A binder for this site on the DUF86 domain-containing protein from Betaproteobacteria had to cover a largely helical surface on which aliphatic and aromatic side chains lay among threonines and charged groups. Burying nonpolar surface is generally favorable, but a polar group stripped of its water needs a new partner. The problem was to meet both demands with side chains that fitted the space available.

The target sequence was: MSLDNDKSLIYLQYMQQAINDILEHTHNLTYEAFVKDKAKRQATQLNFIILGENAGRLLNQKDKFKDIEEIFKLSKTMRNFITHQYEDVSLTLIYATAKTDIPDLQIVINKLVKSLHQTPPDPEMEI

The starting sequence of the 64-residue minibinder was: SAKEGYRRVLIAGMYIFELELFDEAEAILRRLARHPDPSIRIIANVFLPLLEEARERKARRERQ

Predicted complex (target, then binder):
């Protein structure tokens, strides 16, 4: 269990960093400005891939995250959409997702990372 | 609101590219083409020709 917590924290931290970078790269940009900025759009595409891959790894720990499983499924679905579409569709979906679901996902992931950073109380000391 | 508009973009994308619900997607996109946010209007106008291409591909597939 503690090795599982360590790996879960790593996957969540990768998701957290990818989310932060997506929001940073789409902040205060119109869709047209985003599409024209090759560096930002390519970085955002990569971060959606990272997000979905790590969400998929967390889904493989089924019983541990069952009550929030839908958010990891959404993250994996977003990644699959992006990687299997032509570039113009992918950029549109990326930008729309960054303006809707990514801020909501950030809240959830930040809470999970925070909860896993806390060392559980020693059971011997709690008695 | 702009957040609601982007959510409808994502729904339209799923309708076109996953579910093949083209009439439903078109209704969404034609409303988004009149949205107050210029980015949402631009996105709707990107999606409308892609919807027609997807509709045509399905029609050709079904004629075989």
């Amino acid at each position: 269990m503690s090795l599982d917590n360590d790996k879960s924290l790593i996957y969540l931290q990768y998701m957290q960093q990818a989310i932060n970078d997506i929001l940073e790269h789409t902040h205060n940009l119109t869709y047209e400005a985003f599409v024209k900025d090759k560096a930002k759009r390519q970085a955002t595409q990569l971060n959606f891939i990272i997000l979905g891959e790590n969400a998929g790894r967390l889904l493989n720990q089924k019983d541990k995250f069952k009550d929030i499983e839908e958010i990891f499924k959404l993250s994996k679905t977003m990644r699959n959409f992006i990687t299997h579409q032509y570039e113009d569709v992918s950029l549109t979906l990326i930008y729309a997702t960054a303006k809707t679901d990514i801020p909501d996902l950030q809240i959830v992931i930040n809470k999970l990372v925070k909860s896993l950073h806390q060392t559980p109380p020693d059971p011997e000391m709690e008695i | 609101s702009a957040k609601e508009g982007y959510r409808r973009v994502l729904i339209a994308g799923m309708y076109i590219f996953e579910l093949e619900l083209f009439d439903e997607a078109e209704a969404i996109l034609r409303r988004l083409a009149r949205h107050p946010d210029p980015s949402i209007r631009i996105i709707a106008n990107v999606f409308l020709p892609l919807l027609e291409e997807a509709r045509e591909r399905k029609a050709r597939r079904e004629r075989q």

All structures and outcomes described here were computed, and none was measured in an experiment. The binder met the target through its first and third helices. Each mutant was compared with the parent sequence, meaning the best design up to that point, and its substitutions were carried forward only if it ranked better.

The first mutant carried lysine in place of both Leu10 and Phe17, on the binder's first helix, and it ranked worse. Leu10 had rested against target Leu93 and Ala96, and Phe17 against target Gln85 and Val89. The mutant could not be placed reliably on the target. Charged amines probably suited these largely nonpolar contacts poorly, although the two effects could not be separated.

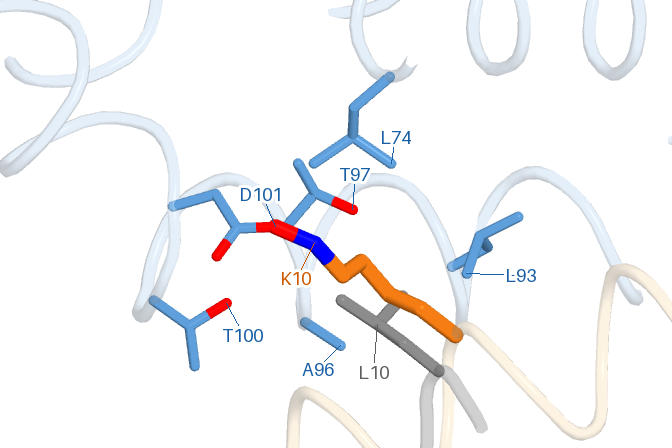
Lysine (orange) in place of binder Leu10 (gray), with target residues including Leu93, Ala96 and Thr97 in blue. Dashes in these pictures mark polar contacts in a single prediction; the text follows the consensus of the predictions, so the two can differ.

With aspartate in place of Tyr6 and glutamine in place of Ser39, predicted affinity fell. On the first helix, Tyr6 had lain across target Tyr95, Ala96, Lys99 and Thr100, while on the third, Ser39 had made a hydrogen bond to the backbone of target Tyr31. No dependable binding geometry emerged. Losing the broad ring, lengthening the hydrogen-bonding side chain, or both could have been responsible.

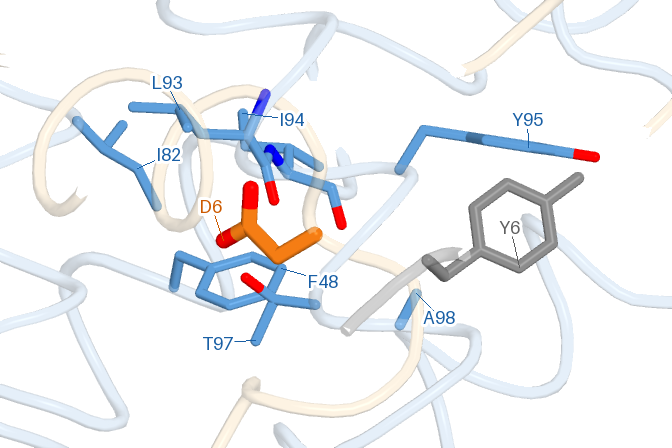
Aspartate in place of binder Tyr6, overlaid on the parent's pose, with target residues including Leu93, Tyr95 and Thr97.

Lysine in place of Arg7, on the first helix, gave a poorer predicted binder. The arginine had formed a salt bridge with target Asp101, whereas the lysine's contacts were uncertain. Since the positive charge was preserved, the difference may have lain in arginine's longer reach or its flat guanidinium group, which can donate hydrogen bonds in several directions.

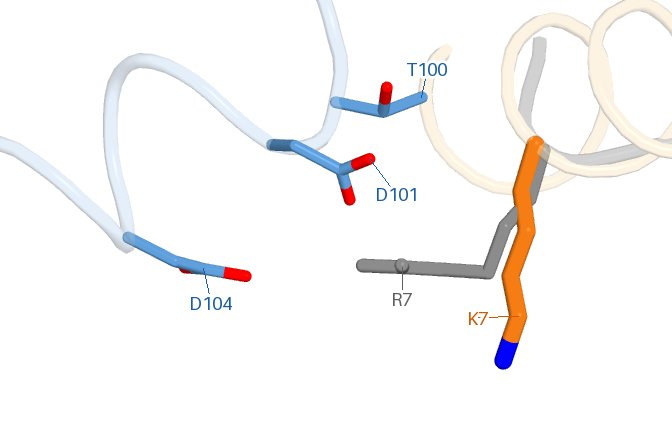
Lysine in place of binder Arg7, superimposed on the parent's pose beside target Thr100, Asp101 and Asp104.

A mutant with phenylalanine in place of Leu10 was inferior by the score. Leucine had packed against target Leu93 and Ala96, and no trustworthy arrangement was found for its replacement. Both side chains are hydrophobic, so shape seemed to matter here: a rigid ring may not have fitted where a branched aliphatic group did.

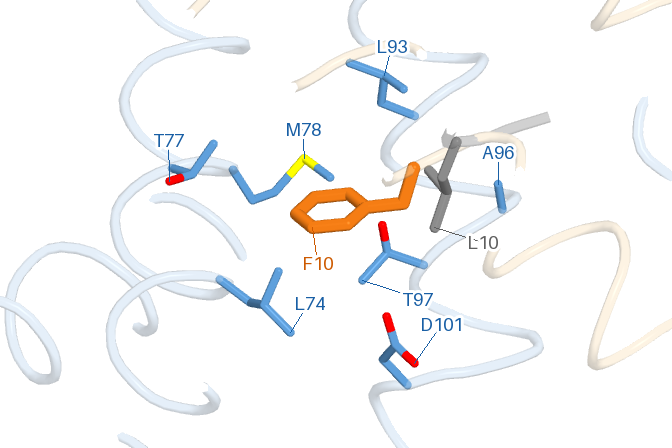
Phenylalanine in place of binder Leu10, among target residues including Leu74, Met78, Leu93 and Ala96.

On the third helix, leucine in place of Ile43 was combined with phenylalanine in place of Val46, and the mutant ranked worse. Ile43 had contacted target Tyr31 and Thr92, while Val46 had only grazed that threonine. The mutant's position on the target was unresolved. Altered branching might have spoiled the first contact, or the added ring might have crowded the second.

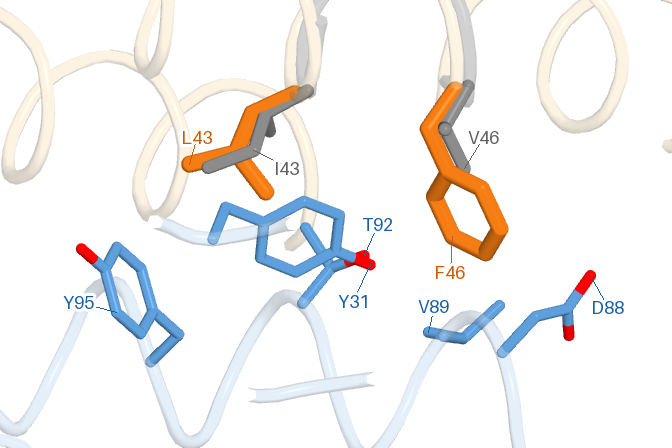
Leucine in place of binder Ile43 and phenylalanine in place of Val46, laid onto the parent's pose near target Tyr31, Asp88 and Thr92.

Histidine in place of Ile42 lowered predicted affinity. This third-helix isoleucine had leaned on target Tyr31 and Glu32, but the histidine mutant could not be positioned with confidence. Although an imidazole can in principle pair with a glutamate, the result suggested that aliphatic packing served better here.

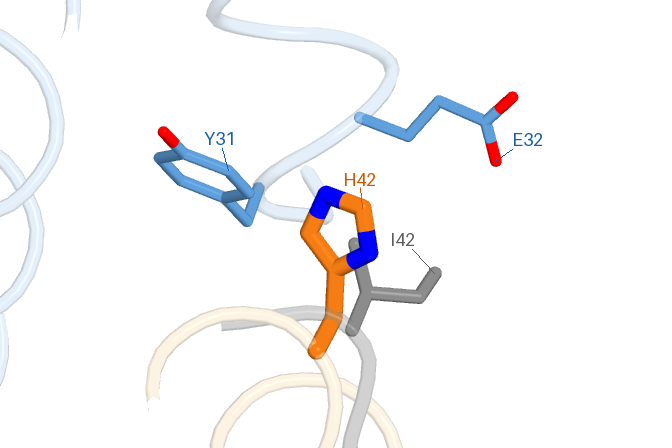
Histidine in place of binder Ile42, next to target Tyr31 and Glu32.

Leucine in place of Val9, on the first helix, produced a poorer predicted binder. Valine had sat against target Ala96, and the leucine's contacts could not be established. An alanine lets a neighboring helix approach closely, so even one extra carbon may have been difficult to accommodate.

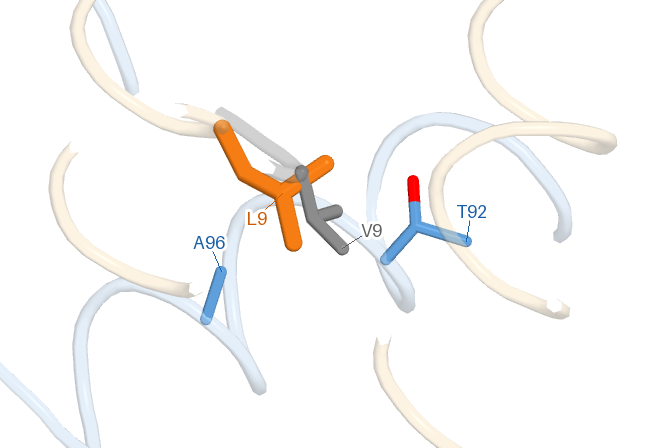
Leucine in place of binder Val9, with target Thr92 and Ala96.

The next mutant had methionine in place of Leu10 and lysine in place of Phe17, and it was inferior by the score. The parent's packing on target Leu93 and Ala96, and on Gln85 and Val89, gave way to an uncertain complex. Methionine is a fairly conservative replacement for leucine, which cast suspicion on the lysine, but neither substitution was examined alone.

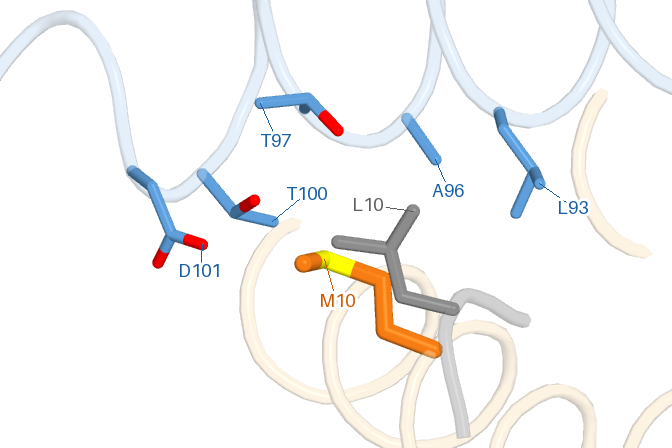
Methionine in place of binder Leu10, near target Leu93, Ala96 and Thr97.

Glutamate in place of Tyr6 caused predicted affinity to fall. An acid here might conceivably have paired with target Lys99, but no reliable structure supported such a bridge. The likely cost was the loss of the aromatic surface that had covered both that lysine and target Tyr95, Ala96 and Thr100.

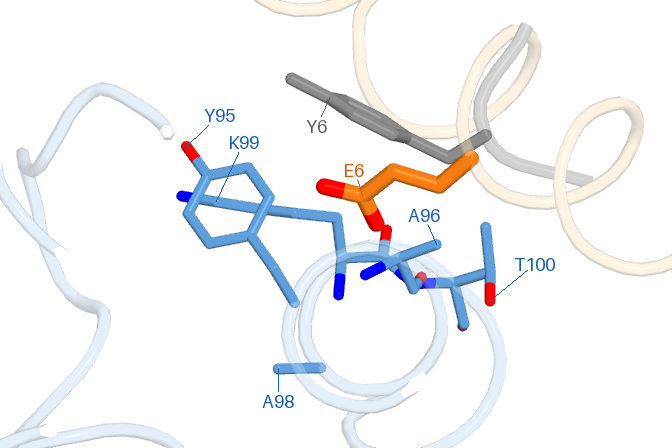
Glutamate in place of binder Tyr6, overlaid on the parent's pose with target Tyr95, Ala96, Lys99 and Thr100.

With tryptophan in place of Val9, the design ranked worse. Valine's contact with target Ala96 had no well-defined counterpart in the mutant. Tryptophan, like leucine, is larger than valine, and the two results together suggested that room opposite this alanine was limited.

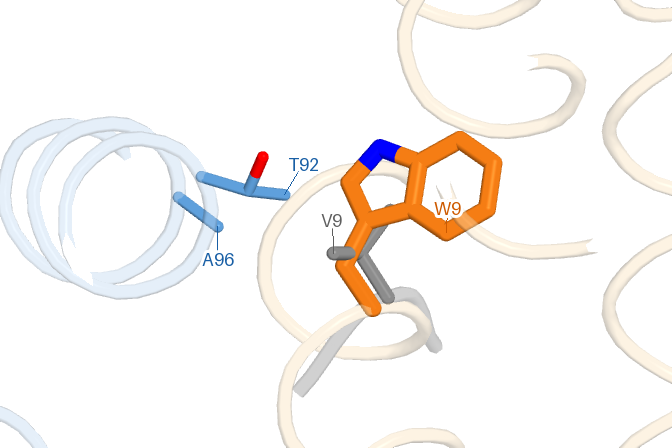
Tryptophan in place of binder Val9, superimposed on the parent's pose near target Thr92 and Ala96.

Leucine in place of Tyr6 was inferior by the score. The substitution kept a hydrophobic side chain where tyrosine had spanned target Tyr95, Ala96, Lys99 and Thr100, yet the binding mode was left in doubt. Negative charge therefore seemed an incomplete explanation for the earlier results at this position, and loss of the tyrosine's breadth fitted them all.

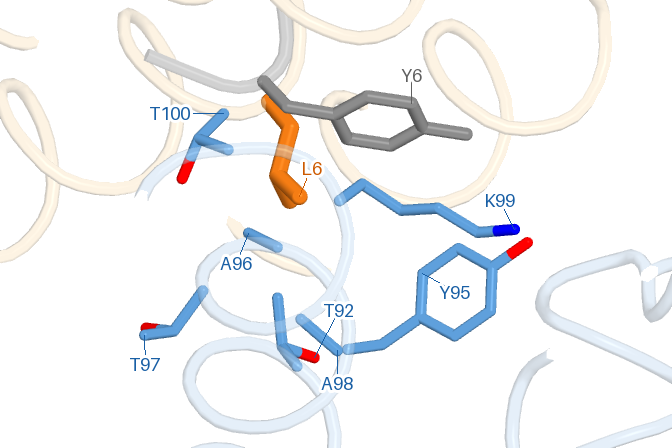
Leucine in place of binder Tyr6, laid onto the parent's pose beside target Tyr95, Ala96, Lys99 and Thr100.

Alanine in place of Gly13, on the first helix, came with leucine in place of Phe47, on the third, and predicted affinity rose. Glycine had scarcely reached target Phe81 and Leu93, whereas alanine packed against Phe81. Leucine only brushed target Thr92, on which the phenylalanine had rested, but binder Val46 now settled against that threonine. Alanine adds nonpolar surface and favors a helix more than glycine does, and the smaller leucine may have let its neighbor move in. Either could have accounted for the gain, and both entered the parent sequence.

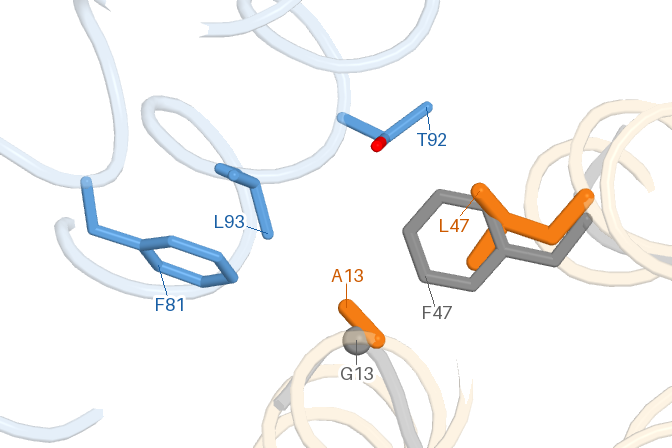
Alanine in place of binder Gly13 and leucine in place of Phe47, with target Phe81, Thr92 and Leu93.

A mutant with tyrosine in place of Leu10 and isoleucine in place of Glu18, both on the first helix, ranked far worse than this new parent. Leu10 had contacted target Leu93 and Ala96, and Glu18 had lain against target Phe81. Neither replacement could be located reliably. The tyrosine recalled the earlier phenylalanine at position 10 and may have been too bulky, although removing the glutamate could also have contributed.

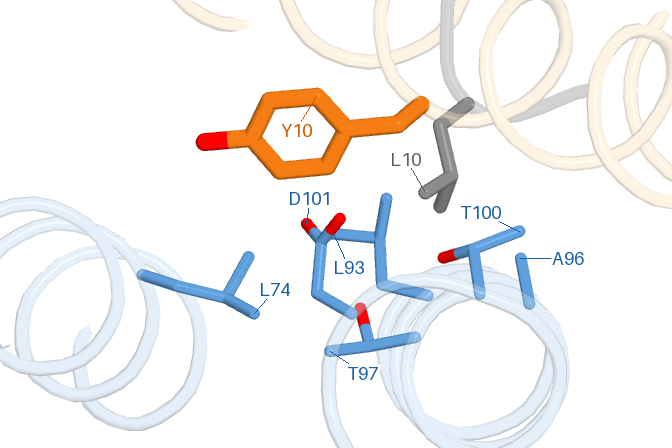
Tyrosine in place of binder Leu10, among target residues including Leu74, Leu93, Ala96 and Thr97.

Tyrosine in place of Ser39 made a far poorer predicted binder. In the parent, the serine both packed against target Tyr31 and hydrogen-bonded to its backbone, while the mutant had no convincing placement. Tyrosine retains a hydroxyl but carries it at the far end of a ring, probably too distant to serve so close a contact.

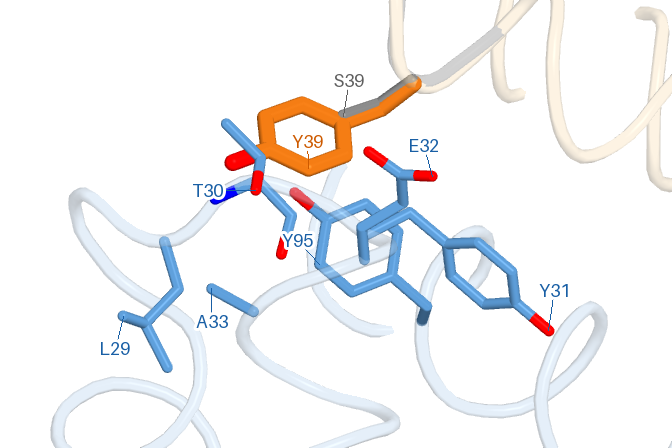
Tyrosine in place of binder Ser39, overlaid on the parent's pose near target Thr30, Tyr31, Glu32 and Tyr95.

Aspartate in place of Ser39 was superior by the score. It kept the serine's packing and backbone hydrogen bond with target Tyr31, and added contact with target Thr30 and a hydrogen bond to target Tyr95. Elsewhere, binder Tyr6 regained a contact with target Thr100. Target Tyr31 lay where a loop entered a helix, and backbone NH groups at such sites often lack partners. A short side chain ending in a carboxylate was plausibly well suited to accept that bond while also reaching a second donor. Asp39 was carried into the parent sequence.

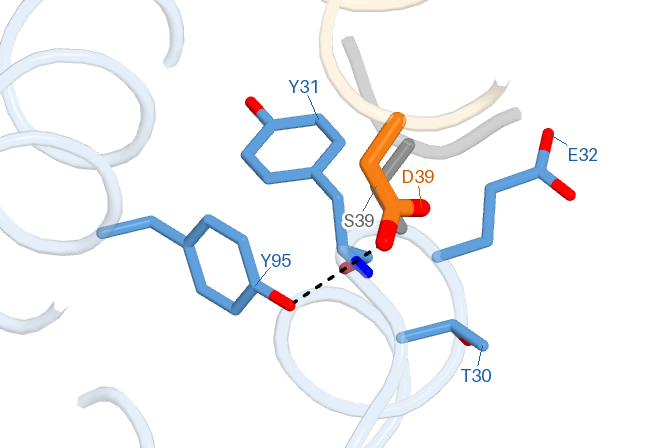
Aspartate in place of binder Ser39, with target Thr30, Tyr31, Glu32 and Tyr95.

Glutamine in place of Met14, together with lysine in place of Leu50, gave a better predicted binder. On the first helix, position 14 merely traded a glancing contact with target Phe81 for one with target Lys76. On the third, Leu50 had only skimmed target Tyr86, Asp88 and Val89, whereas lysine formed a salt bridge with Asp88 and lay against Val89. Binder Leu47 also gained contact with that valine, while binder Tyr6 lost its contact with target Thr100. Lysine's hydrocarbon stem and charged tip appeared to match a valine beside an aspartate, but its contribution was not isolated from the glutamine's. Both substitutions were retained.

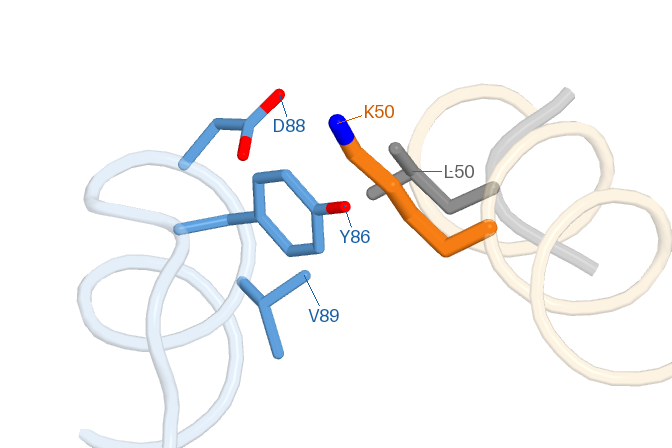
Lysine in place of binder Leu50, beside target Tyr86, Asp88 and Val89.

With glutamine in place of Tyr6 and isoleucine in place of Val46, predicted affinity fell sharply. Tyr6 had covered target Tyr95, Ala96 and Lys99, and Val46 had fitted against target Asp88 and Thr92. The modelled complex was too uncertain to reveal new contacts. The outcome agreed with the other replacements of Tyr6, though crowding by the larger isoleucine could not be excluded.

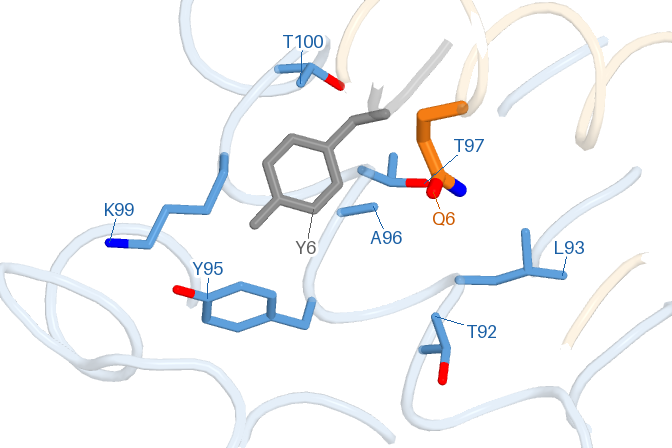
Glutamine in place of binder Tyr6, near target Tyr95, Ala96, Lys99 and Thr100.

Arginine in place of Lys3, on the first helix, was paired with phenylalanine in place of Ile43, and the mutant ranked far worse. Arginine preserved the lysine's salt bridge with target Asp104 and its packing on target Thr100, and added a hydrogen bond to that threonine's backbone. Phenylalanine kept the contacts with target Tyr31 and Thr92 and also reached Tyr95. Binder Tyr6, Leu10 and Ala13 gained contacts with target Thr100, Thr97 and Leu93, respectively. However, binder Asp39 lost its hydrogen bond to target Tyr95, and binder Val9 and Val46 lost their respective packing on target Ala96 and Thr92. The new ring may have disturbed its neighbors, but the contacts did not clearly explain so large a decline.

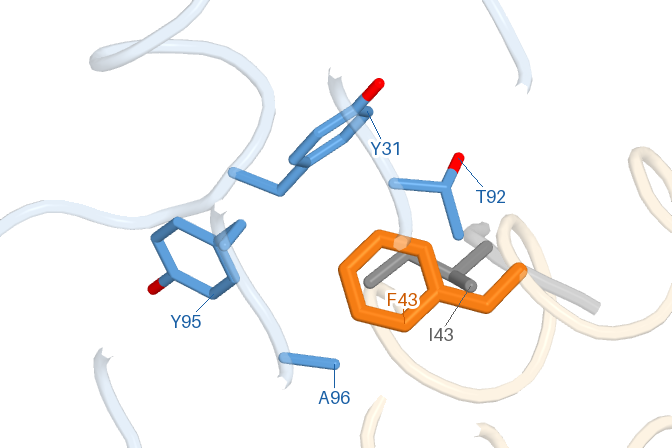
Phenylalanine in place of binder Ile43, with target Tyr31, Thr92, Tyr95 and Ala96.

The best design of the series thus carried Ala13, Gln14, Asp39, Leu47 and Lys50. It ranked far better than the starting sequence, and its interface was predicted with confidence.

Its sequence was: SAKEGYRRVLIAAQYIFELELFDEAEAILRRLARHPDPDIRIIANVLLPKLEEARERKARRERQ

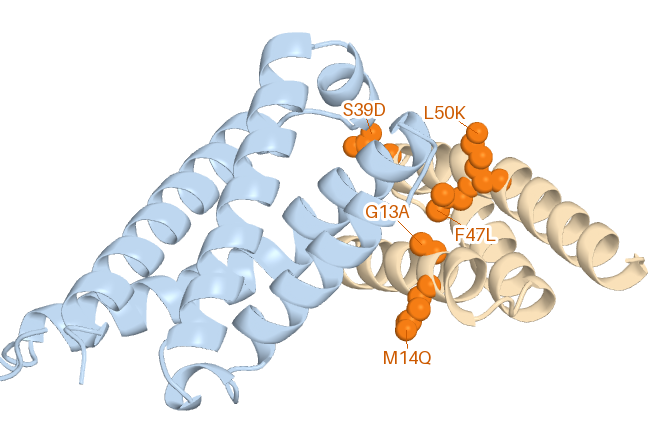
The whole final complex, with the target in pale blue, the binder in pale orange and the side chains that differ from the start as orange spheres.

Taken together, the predictions favored closely fitted nonpolar contacts bordered by matched polar groups. On the binder's first helix, this meant a broad tyrosine at position 6 over target Tyr95, Ala96 and Lys99, a compact valine at 9 opposite target Ala96, and leucine at 10 against target Leu93 and Ala96. Arginine was preferred to lysine at 7, although in the final model it rested on target Thr100 and no longer bridged to Asp101. Binder Lys3 paired with target Asp104, binder Phe17 packed against target His84 and Val89, and binder Glu18 hydrogen-bonded to target Asn80, but none of these was varied alone.

On the third helix, the predictions favored a short hydrogen-bond acceptor, aspartate, at 39 for the target's Tyr31 backbone and Tyr95, followed by aliphatic side chains at 42, 43, 46 and 47 over target Tyr31, Thr92 and Val89. Lysine at 50, facing target Asp88, was favored jointly with glutamine at 14, as was alanine at 13 with leucine at 47. The changes to avoid, by these predictions, were replacing Tyr6, enlarging Val9, and putting rings at 10, 39 or 42. Lysine at 10 or 17 and rings at 43 or 46 were also suspect, though only on the evidence of paired substitutions.